# Mutational analysis of a nanobody designed against a Litorimonas S24 family peptidase

The target is an S24 family peptidase from Litorimonas, possibly a single domain of it. The binder is a 124-residue nanobody. Every structure and every effect on binding described here is computed, not measured.

Target sequence: MLSAIKVEGDSMSPTLCNGDYIVIIKPRSIRAGLIFVINHPRLGCIVKRLETIGESELWFKGDNPISTSSLKIGPVQQEMLRGRAILAITPKGIKRL

Starting nanobody: QVQLVESGGSLVQPGGSLRLSCAASGRTSSIPEQGWFRQAPGKEREFVAAIDDEKPDPNYADSAKGRFTLSRDNTKNTVYLQMNSLKPDDTAVYYCAALAPLKGGSGNVQRIYWGQGTQVTVSS

In silico complex, binder last:
């Protein structure tokens, strides 16, 4: 099943810009470097890149150098993952993520 | 691979100051991100502050802004948490954390490392 979500904010800039849309799929493959949409209990619905896979938790970071650090986002459990972003729909066209 | 040792935890009066340190050892390469968490009795471990090589300024939890300052030694082996205007609510075990590459790996896999903690008690 495919879903589309609007990107809000600049934490994934330049990879994803405010106002872009992303297509997400079920998060079956969990690998460092992939981009996920997260239902975060404190931060709400956020989109970040998977940086580090721990023993029982995941650590994420935004692509924008000025975005929130991985430690501040905090540990993410797999059940918090809403989907994996695979495509971005931008004013310039569609790009693969 | 990376070993983190906290020190500086103590009993202090409300309004007092305390400086925590976290010494990292094991790998000779830089540690991209280090920081502090804390855990009060009966509560979950919560973020306090972090410093990241790729960012211009440390990140702070809202409860720490304006009172705590995170800094790093020029040698980059030790981070410090300067805690001012301490309150009873700051009483907790403070844990150092680091996100760092695995020793001997192919270079792209990182791991979270934790120290054993240092007790800070703010009480009359």
């Amino acid at each position: 099943m495919l879903s589309a979500i609007k990107v809000e904010g600049d934490s994934m800039s330049p990879t994803l810009c405010n106002g872009d849309y992303i297509v997400i799929i079920k998060p079956r493959s969990i690998r460092a470097g992939l981009i996920f949409v997260i239902n975060h209990p404190r931060l709400g619905c956020i989109v970040k890149r998977l940086e580090t896979i721990g023993e029982s938790e995941l650590w994420f970071k935004g692509d924008n150098p000025i975005s929130t650090s991985s430690l501040k986002i905090g540990p993410v459990q797999q059940e918090m993952l809403r989907g994996r972003a695979i495509l971005a729909i931008t004013p310039k066209g569609i790009k693969r993520l | 691979q990376v070993q983190l040792v906290e020190s500086g935890g103590s009993l202090v009066q409300p309004g007092g100051s305390l400086r925590l340190s976290c010494a990292a050892s094991g790998r000779t390469s830089s540690i991209p991100e280090q920081g502090w968490f804390r855990q009060a009795p009966g509560k979950e471990r919560e973020f306090v502050a972090a410093i990241d090589d790729e960012k211009p300024d440390p990140n702070y939890a809202d409860s720490a802004k304006g009172r705590f300052t995170l800094s790093r030694d020029n040698t980059k082996n030790t981070v410090y948490l300067q805690m001012n205007s301490l309150k009873p609510d700051d009483t907790a075990v403070y844990y150092c954390a680091a996100l760092a590459p695995l020793k001997g790996g192919s270079g792209n896999v990182q791991r979270i490392y934790w120290g054993q903690g240092t007790q800070v008690t703010v009480s009359s």

Numbering is sequential along each chain, not by an antibody scheme. The site comprises target strand residues, including T52, W59 and K61, and adjoining loops carrying E55 and P65 through K72. Each design mutates the template, meaning the best nanobody so far, and is ranked against it.

## 1. E33S/Q110T

E33 in CDR1 hydrogen bonds to target S69 and the backbone of S70 and L71, while Q110 in CDR3 hydrogen bonds to target T52. The design ranks worse, and no reliable pose emerges. The shorter side chains may fall short of these partners, but their effects cannot be separated.

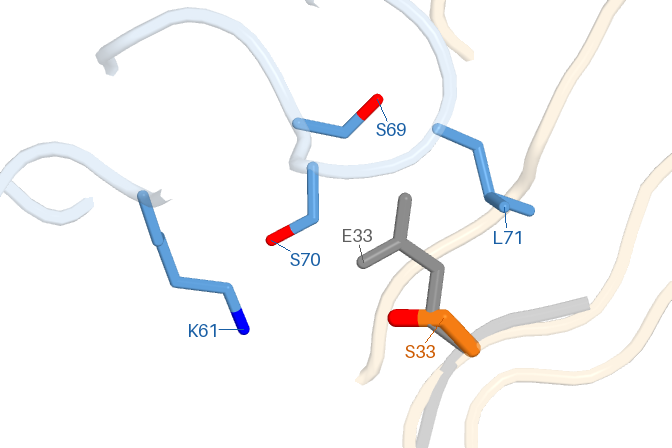
E33S beside target S69, S70 and L71, with the old side chain gray, the new one orange and target residues blue. The close-ups each come from a single predicted structure, whose polar contacts are dashed; the text follows the consensus of the predictions, so the two can differ.

## 2. D52K/K55T/I112T

In CDR2, D52 forms a salt bridge with target K61, and K55 hydrogen bonds to the backbone of target P65 and S67. I112 in CDR3 lies against target W59. Together the mutations rank worse, leaving the binding mode uncertain. A charge reversal and two shortened side chains offer several possible causes.

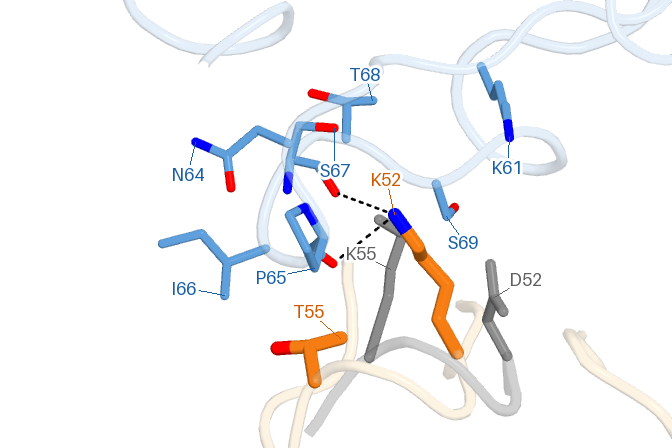
D52K and K55T near target K61 and N64 through S69.

## 3. E33D/R111L

E33 grips the target's S69–L71 stretch, and R111 in CDR3 pairs with target E55. This design ranks worse, without a dependable placement. Aspartate keeps the charge but may lack the reach, while leucine cannot form a salt bridge; either could matter.

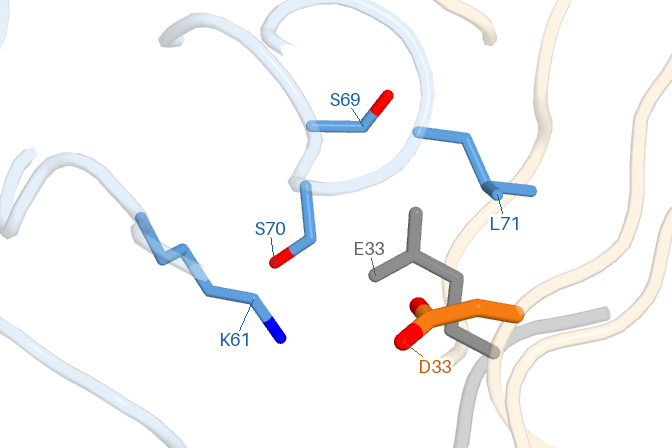
E33D with target K61, S69, S70 and L71.

## 4. I112R

I112 contacts only W59 on the target. With arginine here, the design ranks better and becomes the template.

R112 lies against target W59, L71 and P75, suggesting that its long chain and flat guanidinium group cover more of this nonpolar patch. Binder E54 gains a salt bridge to target K61, though near the like-charged E51, and binder L102 meets target E55. Binder L99 loses target T52, and binder W114 loses target W59.

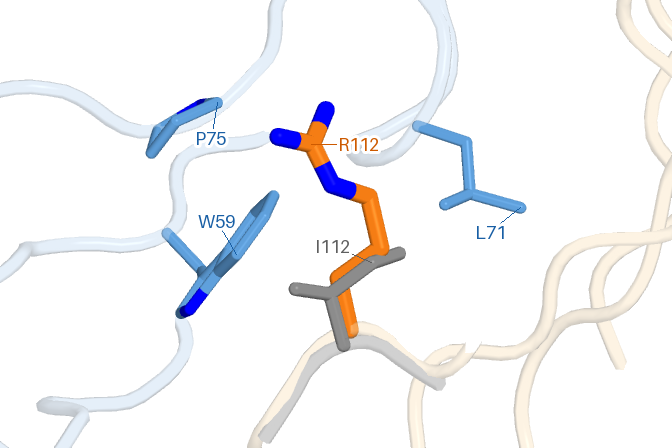
I112R with target W59, L71 and P75.

## 5. G35P/E54R/Q110M

G35 in CDR1 grazes target L71, E54 in CDR2 sits by target K61 and E51, and Q110 bonds to target T52. The result ranks worse. In an altered pose, P35 contacts target L71, R54 has no stable partner and M110 only skims target T52. The lost polar interactions may outweigh the added packing.

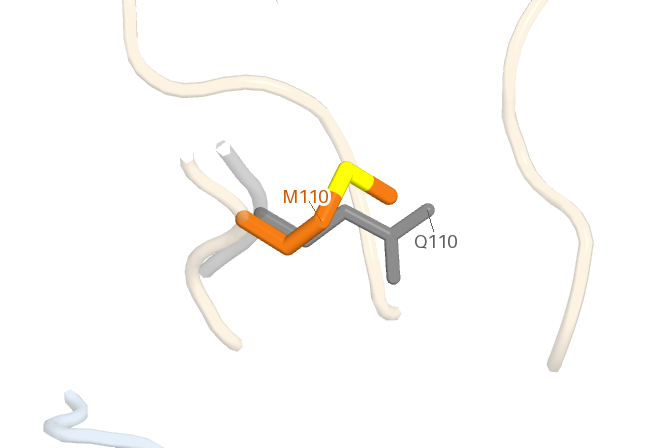
Q110M, with no target residue close enough to be drawn.

## 6. V109Q

V109 in CDR3 rests on target G54. The ranking is essentially unchanged, and the template stands. Q109 makes only glancing contact with target I53, G54 and E55. Binder R111 loses its salt bridge to target E55, which suggests that this pair contributes little.

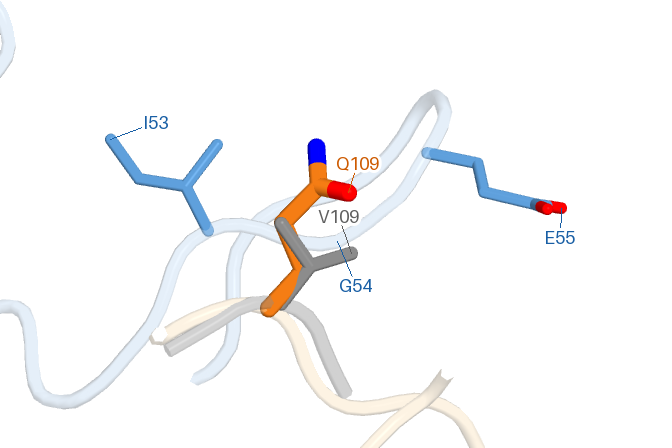
V109Q beside target I53, G54 and E55.

## 7. K55N/A97I

In the template, K55 hydrogen bonds to target S67 and the N64 backbone and lies against P65. A97 in CDR3 just reaches target L71. The pair ranks far worse and yields no trustworthy complex. Asparagine may be too short for the target loop, or isoleucine too bulky at the base of CDR3.

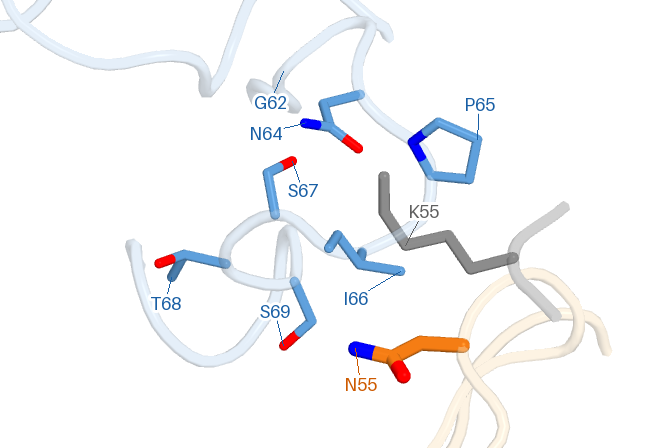
K55N near target G62 and N64 through S69.

## 8. V109I

This mutation adds one carbon to the valine resting on target G54. The design ranks about the same and is not adopted. I109 contacts target E55 as well as G54, but the extra packing apparently adds little.

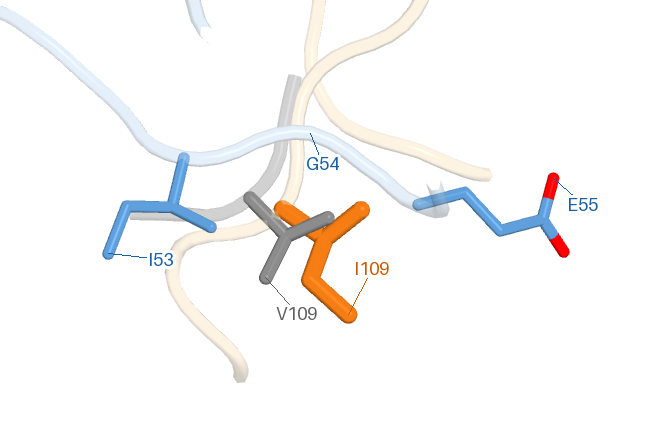
V109I beside target I53, G54 and E55.

## 9. N59G/L99I

N59 in CDR2 hydrogen bonds to the backbone of target S69, and L99 in CDR3 sits on target W59. Changing both ranks far worse, with the pose unresolved. Glycine removes the bonding amide and isoleucine branches closer to the backbone, so either could be responsible.

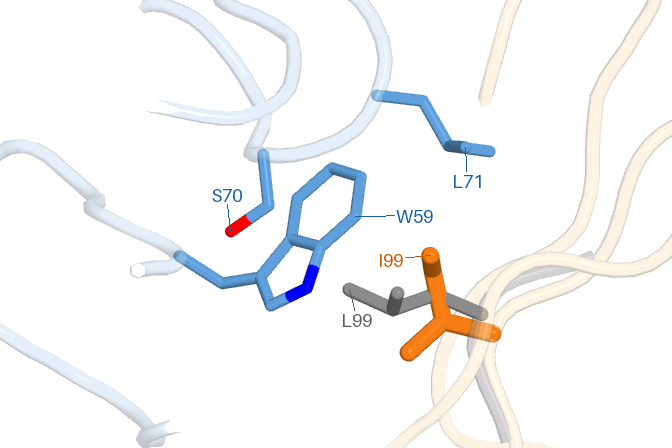
L99I with target W59, S70 and L71.

## 10. G35W/L102K/R112F

G35 brushes target L71, L102 in CDR3 contacts target E55, and R112 spans target W59, L71 and P75. The combination ranks far worse and cannot be placed with confidence. Tryptophan may not fit where glycine sat, and phenylalanine may not reproduce arginine's contacts, but no mutation is isolated.

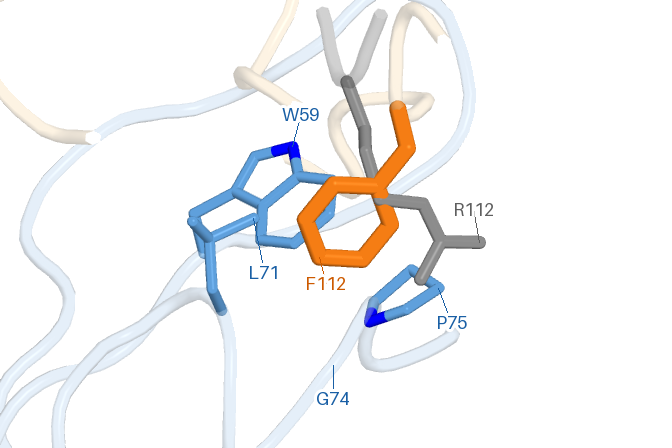
R112F with target W59, L71, G74 and P75.

## 11. A50F/A98P/N108D

A50 in CDR2 sits against target L71. In CDR3, A98 has no consistent target contact and N108 lightly touches target T52 and I53. The design ranks far worse, with no credible pose. Crowding by phenylalanine, backbone strain from proline and added negative charge near an acidic surface are all plausible causes.

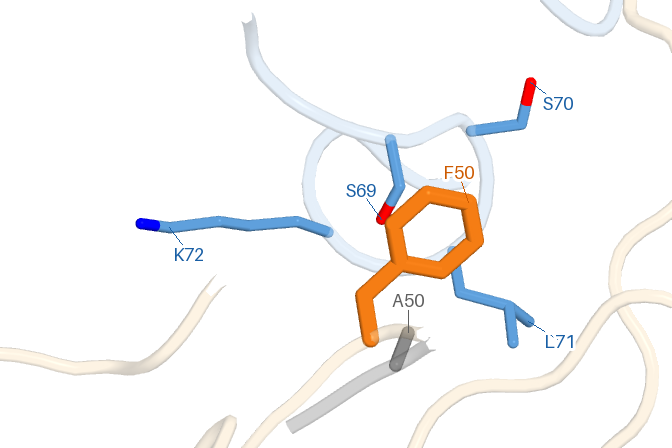
A50F beside target S69 through K72.

## 12. V109I/R111G

V109 touches target G54, and R111 forms a salt bridge with target E55. This pair ranks far worse, and the placement becomes unreliable. V109I alone is neutral, which points to R111G. Because design 6 loses the same salt bridge at no cost, a loosening of CDR3 by glycine seems the likelier explanation.

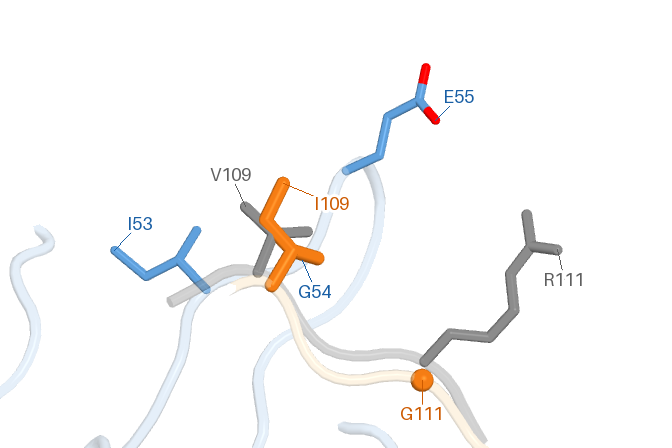
V109I and R111G near target I53, G54 and E55.

## 13. L99P

L99 lies against the ring of target W59. Proline in its place ranks far worse, giving no dependable complex. It probably both removes leucine's nonpolar reach and distorts the CDR3 backbone.

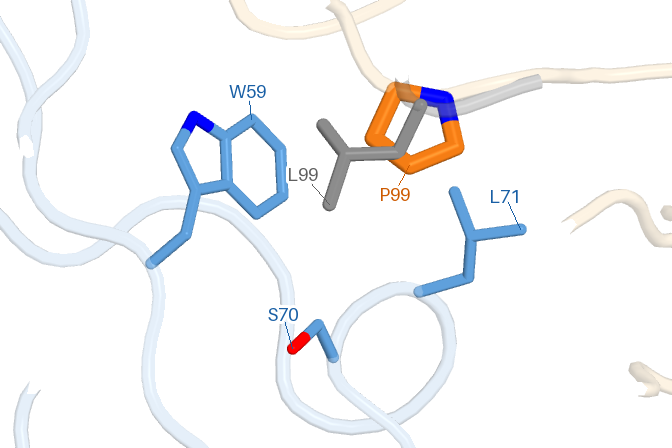
L99P with target W59, S70 and L71.

## 14. D57Y/Q110L

D57 in CDR2 makes no lasting target contact, while Q110 hydrogen bonds to and packs against target T52. The design ranks better, and both mutations enter the template.

Y57 reaches target I66, and L110 keeps the packing on target T52 without the hydrogen bond. Binder A97 now rests on target L71 and the backbone of binder N108 bonds to target T52, while binder Y60 loses its backbone bond to target K72. Added nonpolar contact may explain the gain, though neither mutation can be credited alone.

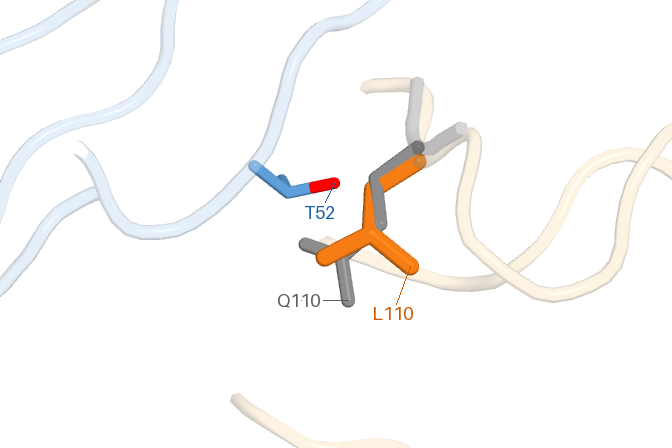
Q110L beside target T52.

## 15. D52K/V109Q

D52 pairs with target K61, and V109 rests on target G54. The ranking hardly moves, so the template is kept. K52 forms a salt bridge with target E51 and a hydrogen bond with S70, while Q109 skims target T52 through G54. Binder Y57 loses target I66. With opposite target charges nearby, position 52 seems able to trade one partner for the other.

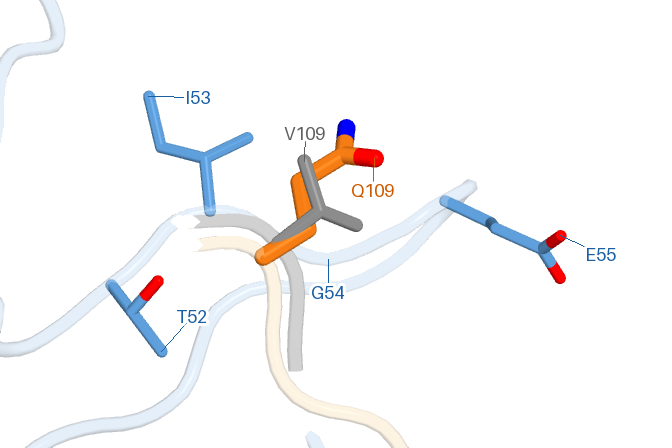
V109Q beside target T52 through E55.

## 16. Q34M/D52K/V109Q

The previous pair returns with a mutation of Q34, a CDR1 residue only marginally in contact with target L71. This design ranks better, and all three mutations are carried forward.

K52 again bonds to target E51 and S70 and also lies against T68, while Q109 remains peripheral. Binder N59 adds contacts with target S67 and T68, and binder L99 reaches target L71. Binder E54 no longer sits near target E51, and binder K55 loses backbone bonds to target G62 and N64.

Comparison with design 15 credits Q34M in this background. M34 still only grazes target L71, so its own contacts do not explain the gain; it may act through packing within the nanobody.

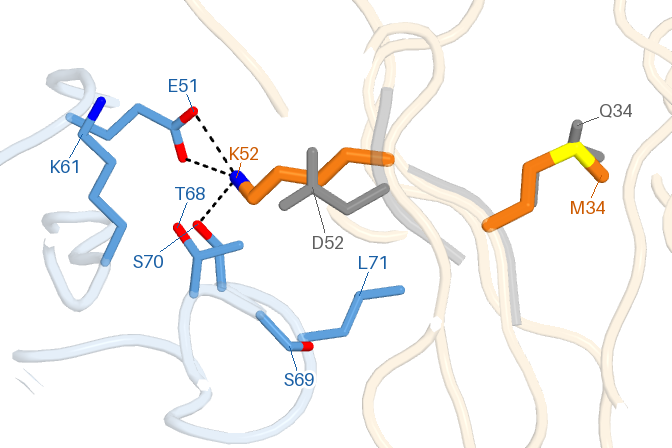
Q34M and D52K with target E51, K61 and T68 through L71.

## 17. L102F

L102 rests against target E55. Phenylalanine here ranks better and joins the template. F102 covers both target G54 and E55, and binder Q109 gains a hydrogen bond to the backbone of target I53. A flat ring plausibly suits the backbone left exposed at a glycine.

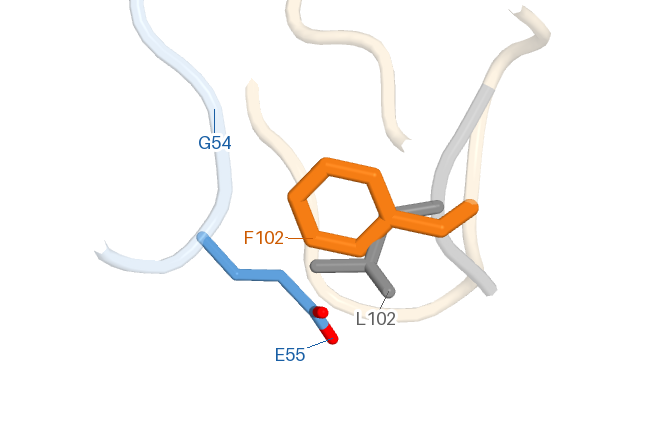
L102F beside target G54 and E55.

## 18. L99N

L99 now contacts both W59 and L71 of the target. The asparagine design ranks far worse, and its pose is uncertain. Asparagine is close to leucine in shape but polar, so the result suggests that this position needs a hydrophobic side chain.

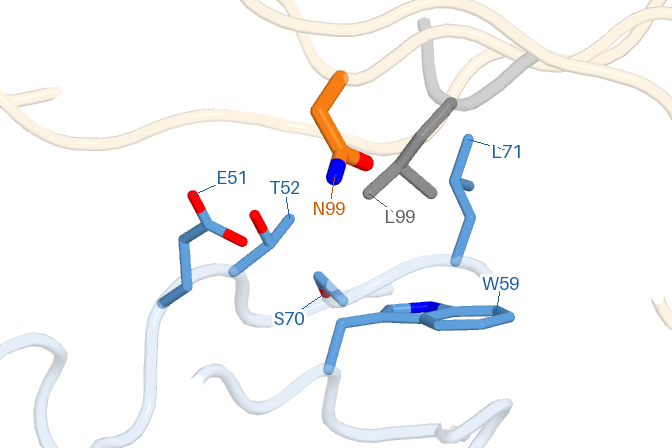
L99N with target E51, T52, W59, S70 and L71.

## What the target wants from a binder

Design 17 is the best overall. It carries Q34M/D52K/D57Y/L102F/V109Q/Q110L/I112R, ranks far better than the starting nanobody and has a confidently predicted interface.

Final nanobody: QVQLVESGGSLVQPGGSLRLSCAASGRTSSIPEMGWFRQAPGKEREFVAAIKDEKPYPNYADSAKGRFTLSRDNTKNTVYLQMNSLKPDDTAVYYCAALAPFKGGSGNQLRRYWGQGTQVTVSS

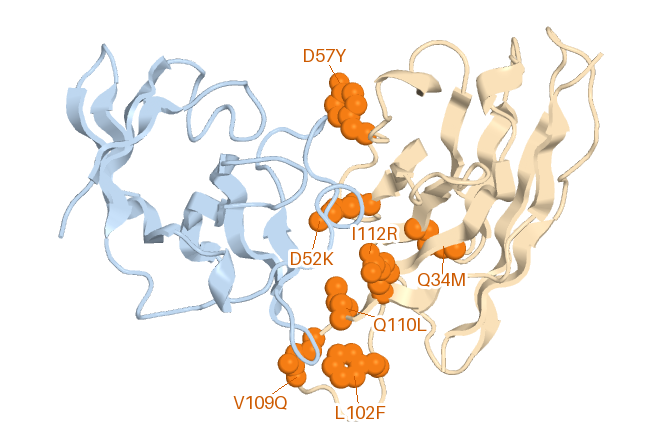
The final complex, with the target pale blue, the binder pale orange and side chains that differ from the start as orange spheres.

The predictions favor close coverage of target W59 and L71. Binder L99 and R112 contact both, while F37, A50 and A97 surround L71. Leucine is preferred at binder position 99, and arginine outranks isoleucine at 112. Around this core, the favored design places binder F102 on target G54 and E55, L110 on target T52 and Y57 on target I66, although the last two mutations are tested only together.

The target's P65–L71 loop appears to want hydrogen-bonding partners, largely for its backbone, and binder E33, K52 and N59 supply them. Binder position 52 accepts either charge, position 109 tolerates valine, isoleucine or glutamine, and methionine is favored at 34, probably indirectly.

The predictions argue against proline or asparagine at binder position 99 and glycine at 111. Shortening binder E33, K55 or N59, or adding bulk at 35, 50 or 97, also accompanies worse rankings, but only in combined mutations, so those warnings are less certain.